The target is a bacterial DUF1653 domain-containing protein.

Target sequence: MKRELPKANEVWRHFKNKLYLIVSIATHSETREPYVVYKALYDDYADYIRPLDMFMSETDKVKYPQAEQHWRFEKVADAAATDPYRHTDRR

Starting nanobody, numbered sequentially along the chain: QLQLVESGGGLVQPGGSLRLSCEASGFIKYFLDMGWYRQAPGKQRELVAFIRGSGTANYADSVKGRFTISRDNAKNTVYLQMNSLRPEDTAIYYCATSTYYASGRTSDMDYWGKGTPVTVSS

A model of the two together, with the target as the first chain:
Amino acid sequence: MKRELPKANEVWRHFKNKLYLIVSIATHSETREPYVVYKALYDDYADYIRPLDMFMSETDKVKYPQAEQHWRFEKVADAAATDPYRHTDRR
Amino acid sequence: QLQLVESGGGLVQPGGSLRLSCEASGFIKYFLDMGWYRQAPGKQRELVAFIRGSGTANYADSVKGRFTISRDNAKNTVYLQMNSLRPEDTAIYYCATSTYYASGRTSDMDYWGKGTPVTVSS
């Protein structure tokens, strides 16, 4: 399936239900491989990077057979952006 | 505008080899996933090989062990090394990419080259 790339300031959900803010997509200066730069919206708000194709990949349903989310990361629907107090945490 | 130009096609004997190139030009924010596809007369265009920005590759079963996809991100170029060619490999070969994260299906690709013909015949 075709997926839009992450954009700065979008909120995305990991399949373990943690939320992350997309900072940017950065290019590795030597290899030219794209990486997603993202920030945890919990605990100490740490920053992370991950290769774009790994960020966009499917949830490993063999290792996590109970995971409901098809993709490792999924964009939170824009309904939360128009009414953030109604959709801030579903689980 | 993103443009894709294939080269390297031609006439070759069965058992022979060809190396196809696909050069991307124009504005490219990221060098994304790329695929090689082929279409023989009267048949649907089919995926041959697909390569992620990371270098991870997939192949159609019919070409595994004979074809190798590779990329040179510094040159915005993807290659298809075709070895042990068979008459059944005769087709127009196209490269394609998308501005989205794509699965490699033909319907997911936004930008297509014009194609380079490959004929495998004795």
């Amino acid at each position: 399936m075709k997926r839009e790339l992450p954009k700065a300031n979008e909120v995305w959900r990991h399949f373990k239900n943690k939320l992350y803010l997309i900072v940017s997509i950065a290019t590795h200066s030597e290899t030219r491989e794209p990486y997603v730069v993202y920030k945890a919206l919990y605990d100490d708000y740490a920053d992370y990077i991950r290769p774009l194709d790994m960020f966009m990949s499917e949830t490993d349903k063999v290792k996590y057979p109970q995971a409901e989310q098809h993709w490792r990361f999924e964009k939170v629907a824009d309904a939360a952006a128009t009414d953030p107090y109604r959709h801030t945490d579903r689980r | 505008q993103l443009q894709l130009v294939e080269s390297g096609g031609g006439l070759v004997q069965p058992g022979g080899s060809l190396r196809l190139s696909c050069e991307a030009s124009g504005f490219i924010k990221y060098f994304l996933d790329m695929g090689w596809y082929r279409q023989a007369p009267g048949k649907q265009r089919e995926l041959v090989a697909f390569i992620r920005g990371s270098g991870t590759a997939n192949y159609a079963d019919s070409v595994k062990g004979r074809f190798t996809i590779s990329r040179d991100n510094a040159k915005n170029t993807v290659y298809l090394q075709m070895n042990s060619l068979r008459p059944e490999d005769t087709a127009i070969y196209y490269c394609a990419t998308s501005t989205y994260y794509a699965s490699g299906r033909t319907s997911d690709m936004d930008y297509w080259g014009k194609g380079t013909p490959v004929t495998v015949s004795s």

All structures and binding effects described here are computed rather than measured, and they may be mistaken.

The first design carries Tyr101Asp, which is classified as affinity-reducing in the prediction. In the parent sequence, Tyr101 of the binder's CDR3 loop forms a backbone-to-backbone hydrogen bond with target Arg3 and rests against target Arg3, Asp53 and Met56. The mutant has no reliable bound structure. Aspartate probably covers too little of this surface, and it would bring a negative charge toward target Asp53. Tyr101 is kept.

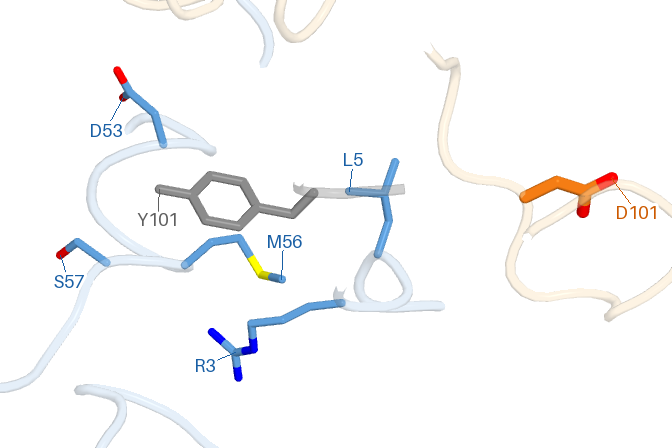
Tyr101Asp laid onto the parent pose, with the old side chain in gray, the new one in orange, and target residues including Arg3, Asp53 and Met56 in blue. Dashes in these pictures mark polar contacts in a single prediction; only those that persist from model to model count as bonds in the text.

Introduced into the parent sequence, Gly53Thr produces a predicted gain in binding. The glycine, in CDR2, only grazes target Glu33, whereas threonine has a side chain to set against the ring of target Pro34. Binder Ser54 also gains packing against target Asp53, while Tyr101 loses its contact with that residue. The added contact with proline plausibly accounts for the gain, and Gly53Thr joins the parent sequence.

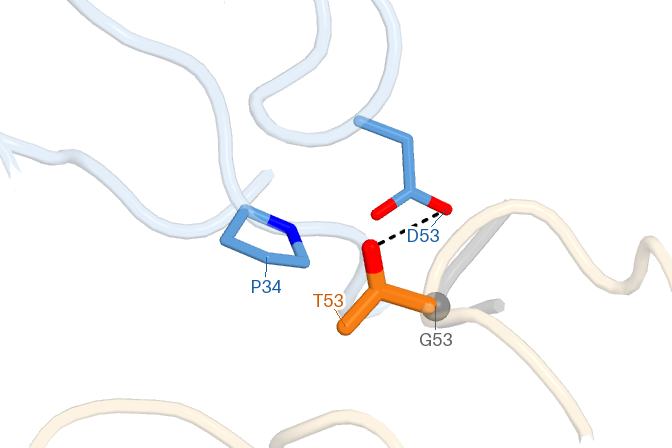
Gly53Thr with target Pro34 and Asp53.

Tyr30Arg + Tyr101Asn greatly weakens predicted binding. In the parent, Tyr30 of CDR1 lies against target Ile25, and Tyr101 against target Arg3 and Met56. The variant cannot be placed on the target with confidence. Charged or small polar groups are likely poor substitutes for aromatic rings on these partly nonpolar surfaces, although the two effects cannot be separated. Neither mutation is retained.

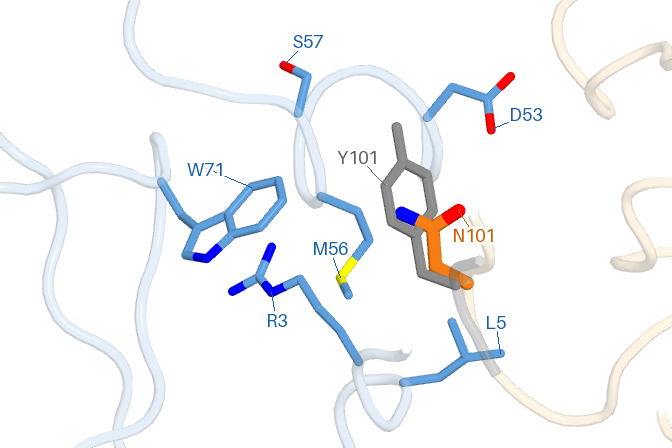
Tyr101Asn superimposed on the parent pose, with target Arg3, Asp53 and Met56.

Next to the parent sequence, the Tyr101Met variant is predicted to bind far worse, and it is set aside. No dependable complex emerges to replace the contacts with target Arg3 and Met56. Methionine is hydrophobic and has the same backbone groups for bonding to Arg3, so these properties appear insufficient without the shape or hydroxyl of tyrosine.

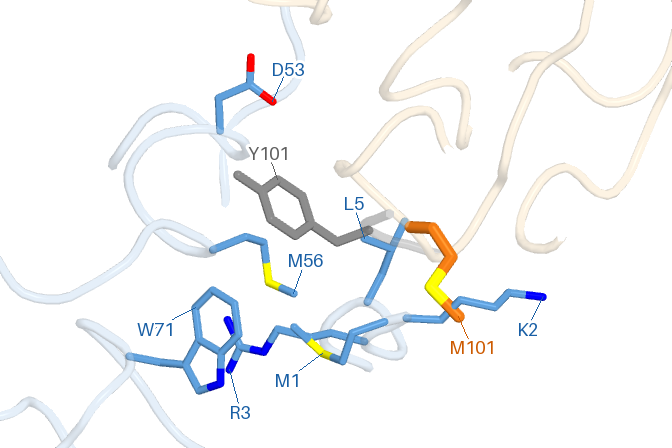
Tyr101Met laid onto the parent pose, with target Arg3, Leu5 and Met56.

According to the prediction, the Tyr100Thr + Ala102Thr variant binds better than the parent sequence. In CDR3, Thr100 contacts target Lys2, Arg3 and Glu4 just as tyrosine does, so a large ring seems unnecessary there. Binder residue 102 stays peripheral, brushing target Met1 and Lys2 as alanine and only Met1 as threonine. These contacts do not explain the gain. Both mutations are carried forward.

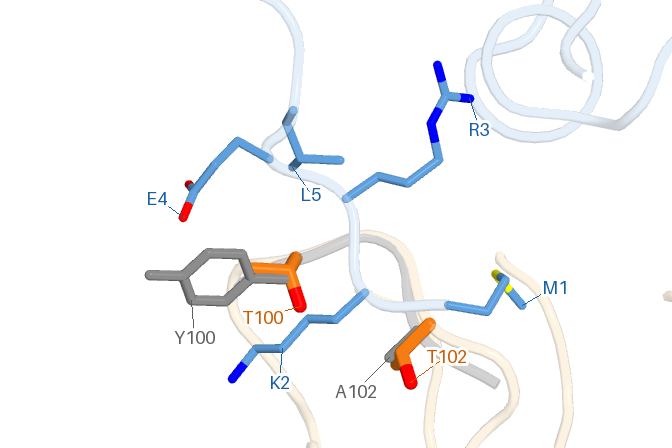
Tyr100Thr + Ala102Thr beside target residues Met1 through Leu5.

When binding is computed for Phe31Tyr + Ser54Ala, the pair hurts it. In CDR1, Phe31 only skims target Pro34, while Tyr31 packs against target Arg32 and hydrogen bonds to it. In CDR2, however, Ser54 gives up its hydrogen bond and packing with target Asp53, leaving alanine in faint contact with target Glu33 and Asp53. Losing the serine hydroxyl may outweigh the new bond. The parent sequence is unchanged.

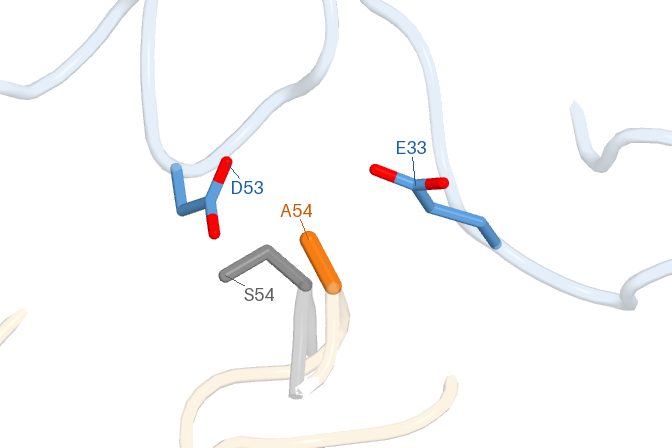
Ser54Ala with target Glu33 and Asp53.

The design Ser54Thr + Asp110Ile is classified as strongly affinity-reducing in the prediction. In the parent, Ser54 hydrogen bonds to target Asp53, and Asp110 of CDR3 forms a salt bridge with target Lys2. The variant yields no trustworthy pose and is dropped. Isoleucine cannot pair with the lysine's charge, and threonine keeps a hydroxyl but adds a methyl group that may crowd the site. Either could contribute.

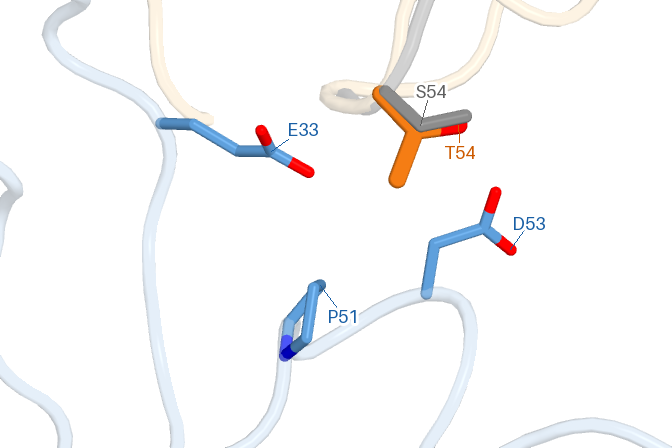
Ser54Thr overlaid on the parent pose, with target Glu33, Pro51 and Asp53.

Introduced into the parent sequence, Ser98Arg + Thr100Asn produces a large loss in predicted binding. Ser98 of CDR3 scarcely reaches target Lys2, whereas Arg98 forms a salt bridge with target Asp53. Asn100 retains contact with target Lys2 but not Arg3 or Glu4. The binder also shifts: its Tyr30 meets target Leu52 and its Tyr101 meets target Leu5, but its Arg52 loses packing against target Asp53, and its Ser54 loses both packing and the hydrogen bond there. Binder Asp33 now approaches the like charge of that aspartate. A new salt bridge apparently does not repay so much disruption, and the pair is rejected.

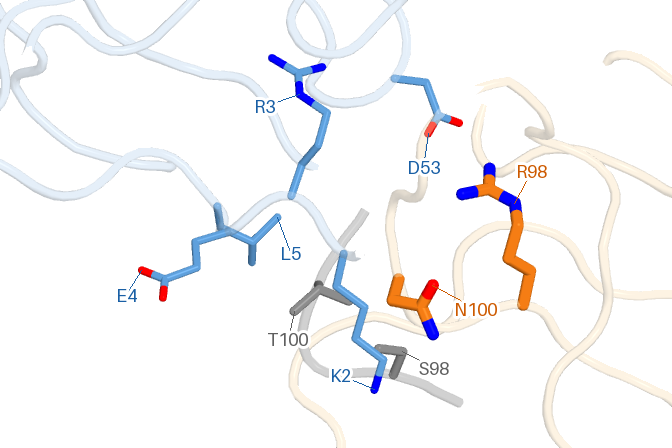
Ser98Arg + Thr100Asn with target Lys2, Arg3, Glu4 and Asp53.

Tyr30Met + Arg52Lys sharply weakens modelled binding. The parent sets Tyr30 against target Ile25, while Arg52 of CDR2 both packs against target Asp53 and forms a salt bridge with it. The mutations preserve hydrophobic character and positive charge, respectively, yet no convincing complex results. The flat ring, the broad guanidinium group, or both may be what matters. Both parent residues stay.

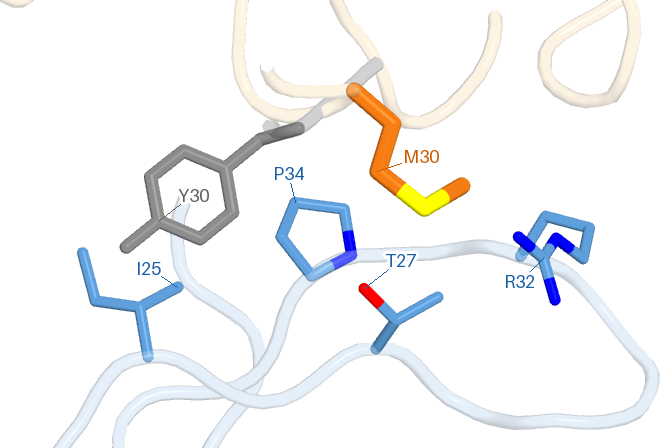
Tyr30Met with target Ile25, Thr27, Arg32 and Pro34.

Compared with the parent sequence, the Arg52Ser + Tyr101Phe variant is expected to bind far worse. Its position on the target is uncertain. Serine cannot reproduce the salt bridge to target Asp53, and phenylalanine keeps the ring that meets target Arg3 and Met56 but lacks the hydroxyl. Because the changes come together, this design does not show whether phenylalanine alone is tolerated. Neither is adopted.

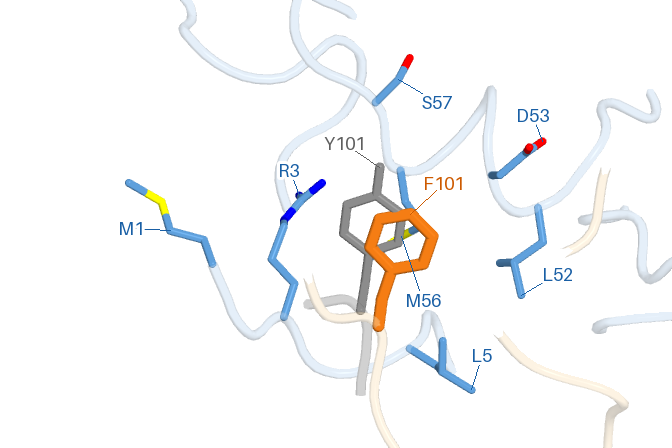
Tyr101Phe with target residues including Arg3, Asp53 and Met56.

According to the prediction, the Thr102Ile + Asp110Arg variant binds much worse than the parent sequence. Binder Thr102 has only a glancing contact with target Met1, whereas Asp110 pairs with target Lys2. Reversing that charge would turn attraction into repulsion, a reasonable explanation, although without a reliable structure or a single mutant, isoleucine cannot be cleared. The parent sequence stands.

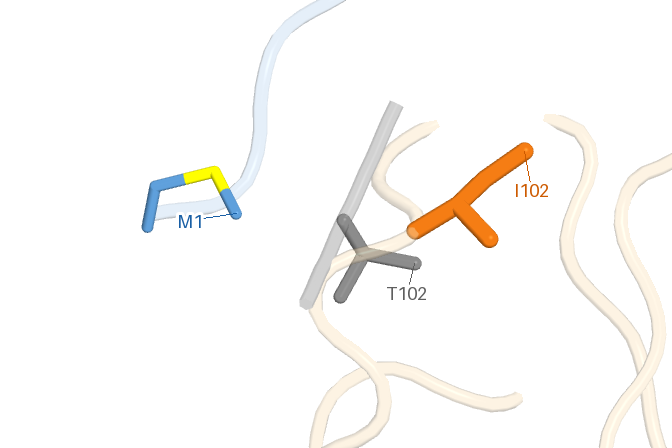
Thr102Ile laid onto the parent pose, with target Met1.

Evaluated computationally, Tyr30Trp + Ser98Asp hurts binding severely. In the parent, Tyr30 contacts target Ile25 and Ser98 lies at the fringe of target Lys2; the variant has no settled binding mode. Tryptophan may fit the tyrosine's site poorly, and aspartate may carry a desolvation cost that the nearby lysine does not offset. The cause remains unresolved, and the design is discarded.

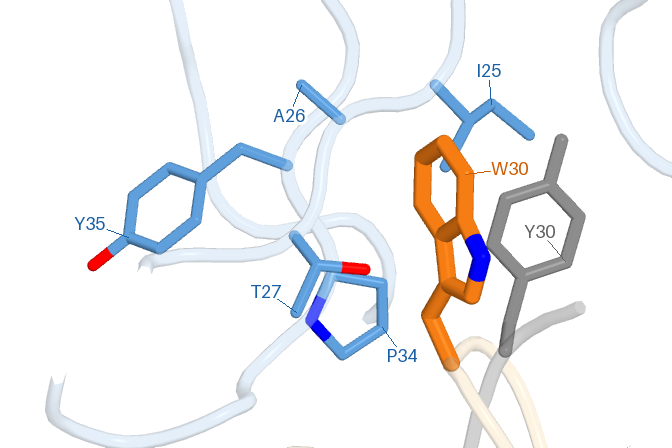
Tyr30Trp superimposed on the parent pose, with target Ile25, Thr27 and Pro34.

For the mutant Thr53Val, the predicted classification is affinity-reducing. Valine resembles threonine in shape and still rests on target Pro34, but it has a methyl in place of the hydroxyl. Binder Ser54 exchanges its packing against target Asp53 for a backbone hydrogen bond, and binder Asp33 comes close to that same negative charge. The threonine hydroxyl may therefore help hold CDR2 in a favorable arrangement. Thr53 is kept.

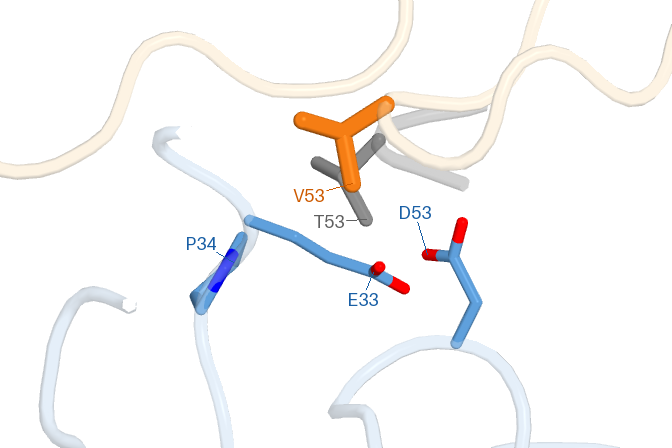
Thr53Val with target Glu33, Pro34 and Asp53.

Introduced into the parent sequence, Phe31Pro + Thr56Ser produces a gain in computed binding. Phe31 lightly touches target Pro34, and proline extends this marginal contact to target Thr27 and Arg32. Residue 56 of CDR2 only brushes target Asp53 in either form. Elsewhere, binder Thr102 now packs against target Lys2, while framework Asn73 loses a hydrogen bond to the backbone of target Thr31. Proline may stiffen CDR1, but the contacts offer no clear explanation. Both mutations enter the parent sequence.

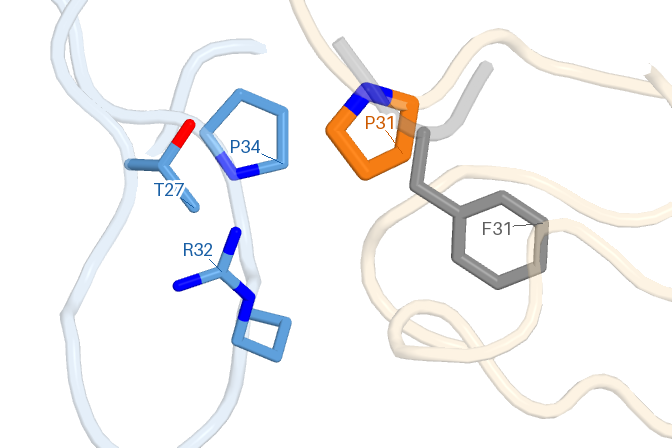
Phe31Pro with target Thr27, Arg32 and Pro34.

Ser98Tyr + Thr102Tyr is predicted to weaken binding greatly. Both parent residues are small and lie near target Lys2, with Thr102 packed against it and Ser98 just within reach. The variant cannot be positioned reliably. Added aromatic bulk at either site could crowd the target's N-terminal segment or reshape CDR3. The smaller residues are retained.

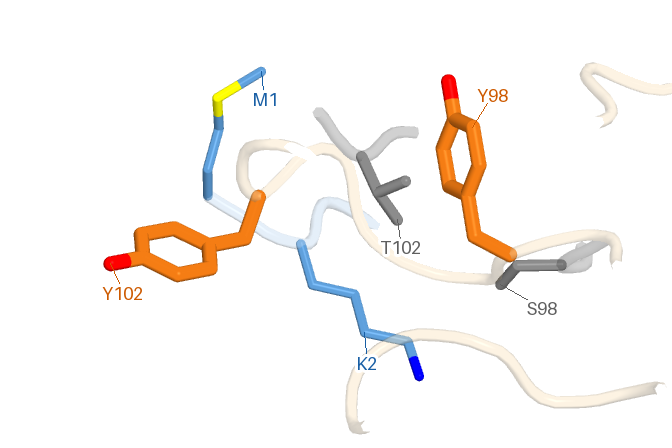
Ser98Tyr + Thr102Tyr overlaid on the parent pose, with target Met1 and Lys2.

Next to the parent sequence, the Tyr101Gly variant binds far worse in the model and gives no credible complex. Glycine removes the whole side chain that lies against target Arg3 and Met56, and its flexibility may also undermine the backbone hydrogen bond to Arg3. As with aspartate and methionine, the result points to a need for the tyrosine, which stays.

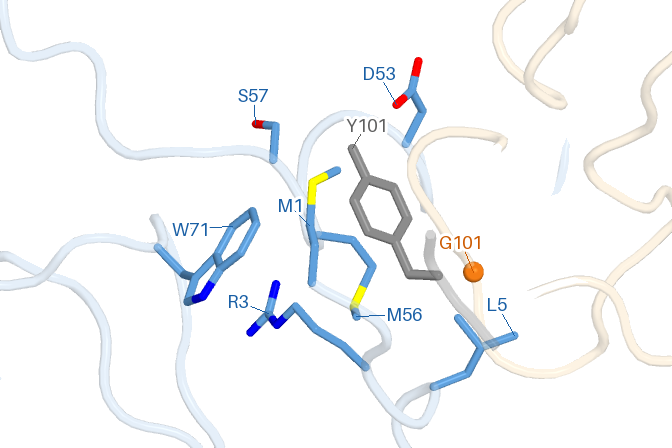
Tyr101Gly laid onto the parent pose, with target Arg3, Asp53 and Met56.

According to the prediction, the Thr100Glu variant binds far worse than the parent sequence. Thr100 packs against target Lys2, so an acidic residue might seem suitable, but no well-defined pose results. Earlier designs also place this position against target Glu4, which could repel glutamate while accepting neutral tyrosine or threonine. The mutation is not kept.

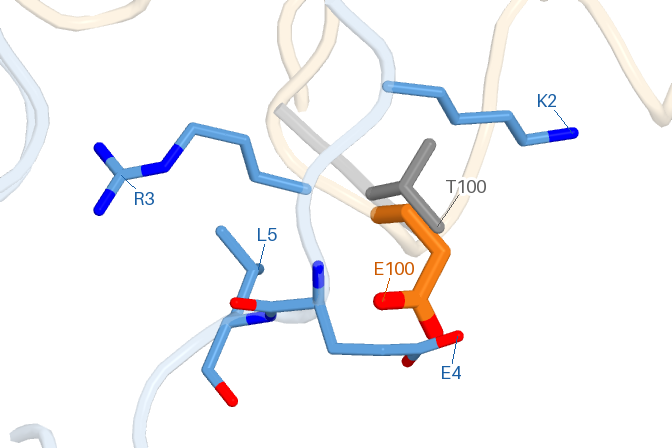
Thr100Glu superimposed on the parent pose, with target Lys2, Arg3, Glu4 and Leu5.

The best design overall carries Phe31Pro + Gly53Thr + Thr56Ser + Tyr100Thr + Ala102Thr. It is predicted to bind far better than the starting nanobody, and its interface is modelled with moderate confidence.

Final sequence: QLQLVESGGGLVQPGGSLRLSCEASGFIKYPLDMGWYRQAPGKQRELVAFIRTSGSANYADSVKGRFTISRDNAKNTVYLQMNSLRPEDTAIYYCATSTTYTSGRTSDMDYWGKGTPVTVSS

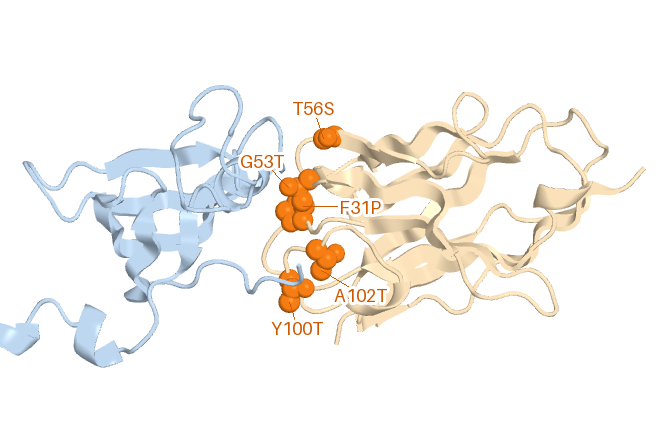
The whole final complex, with the target in pale blue, the binder in pale orange, and side chains that differ from the start as orange spheres.

The predictions favor a binder whose CDR3 lies along the target's N-terminal segment. Tyr101 bonds to the backbone of target Arg3 and covers target Arg3 and Met56, and every design that replaces it fares worse. Around target Lys2, the favored binder residues are small, neutral threonines at 100 and 102, Asp108 with its packing and backbone hydrogen bond, and an acidic residue at 110 for the salt bridge.

In CDR2, the predictions favor Arg52 and Ser54 as charged and hydrogen-bonding partners for target Asp53, and threonine over glycine or valine at binder position 53, against target Pro34. Binder Tyr30 covers the nonpolar target residues Leu5, Ile25 and Pro34, and framework Asn73 rests against target Arg32. Binder Pro31 and Ser56 are favored as a pair, although they make little contact.

The changes to avoid are loss of Tyr101 and glutamate at binder position 100. On the less certain evidence of paired mutations, the predictions also disfavor replacing binder Tyr30, Arg52, Ser54 or Asp110, adding bulk or charge at 98, and adding bulk at 102. A new hydrogen bond or salt bridge does not improve predicted binding in the designs that sacrifice the existing contacts with target Asp53.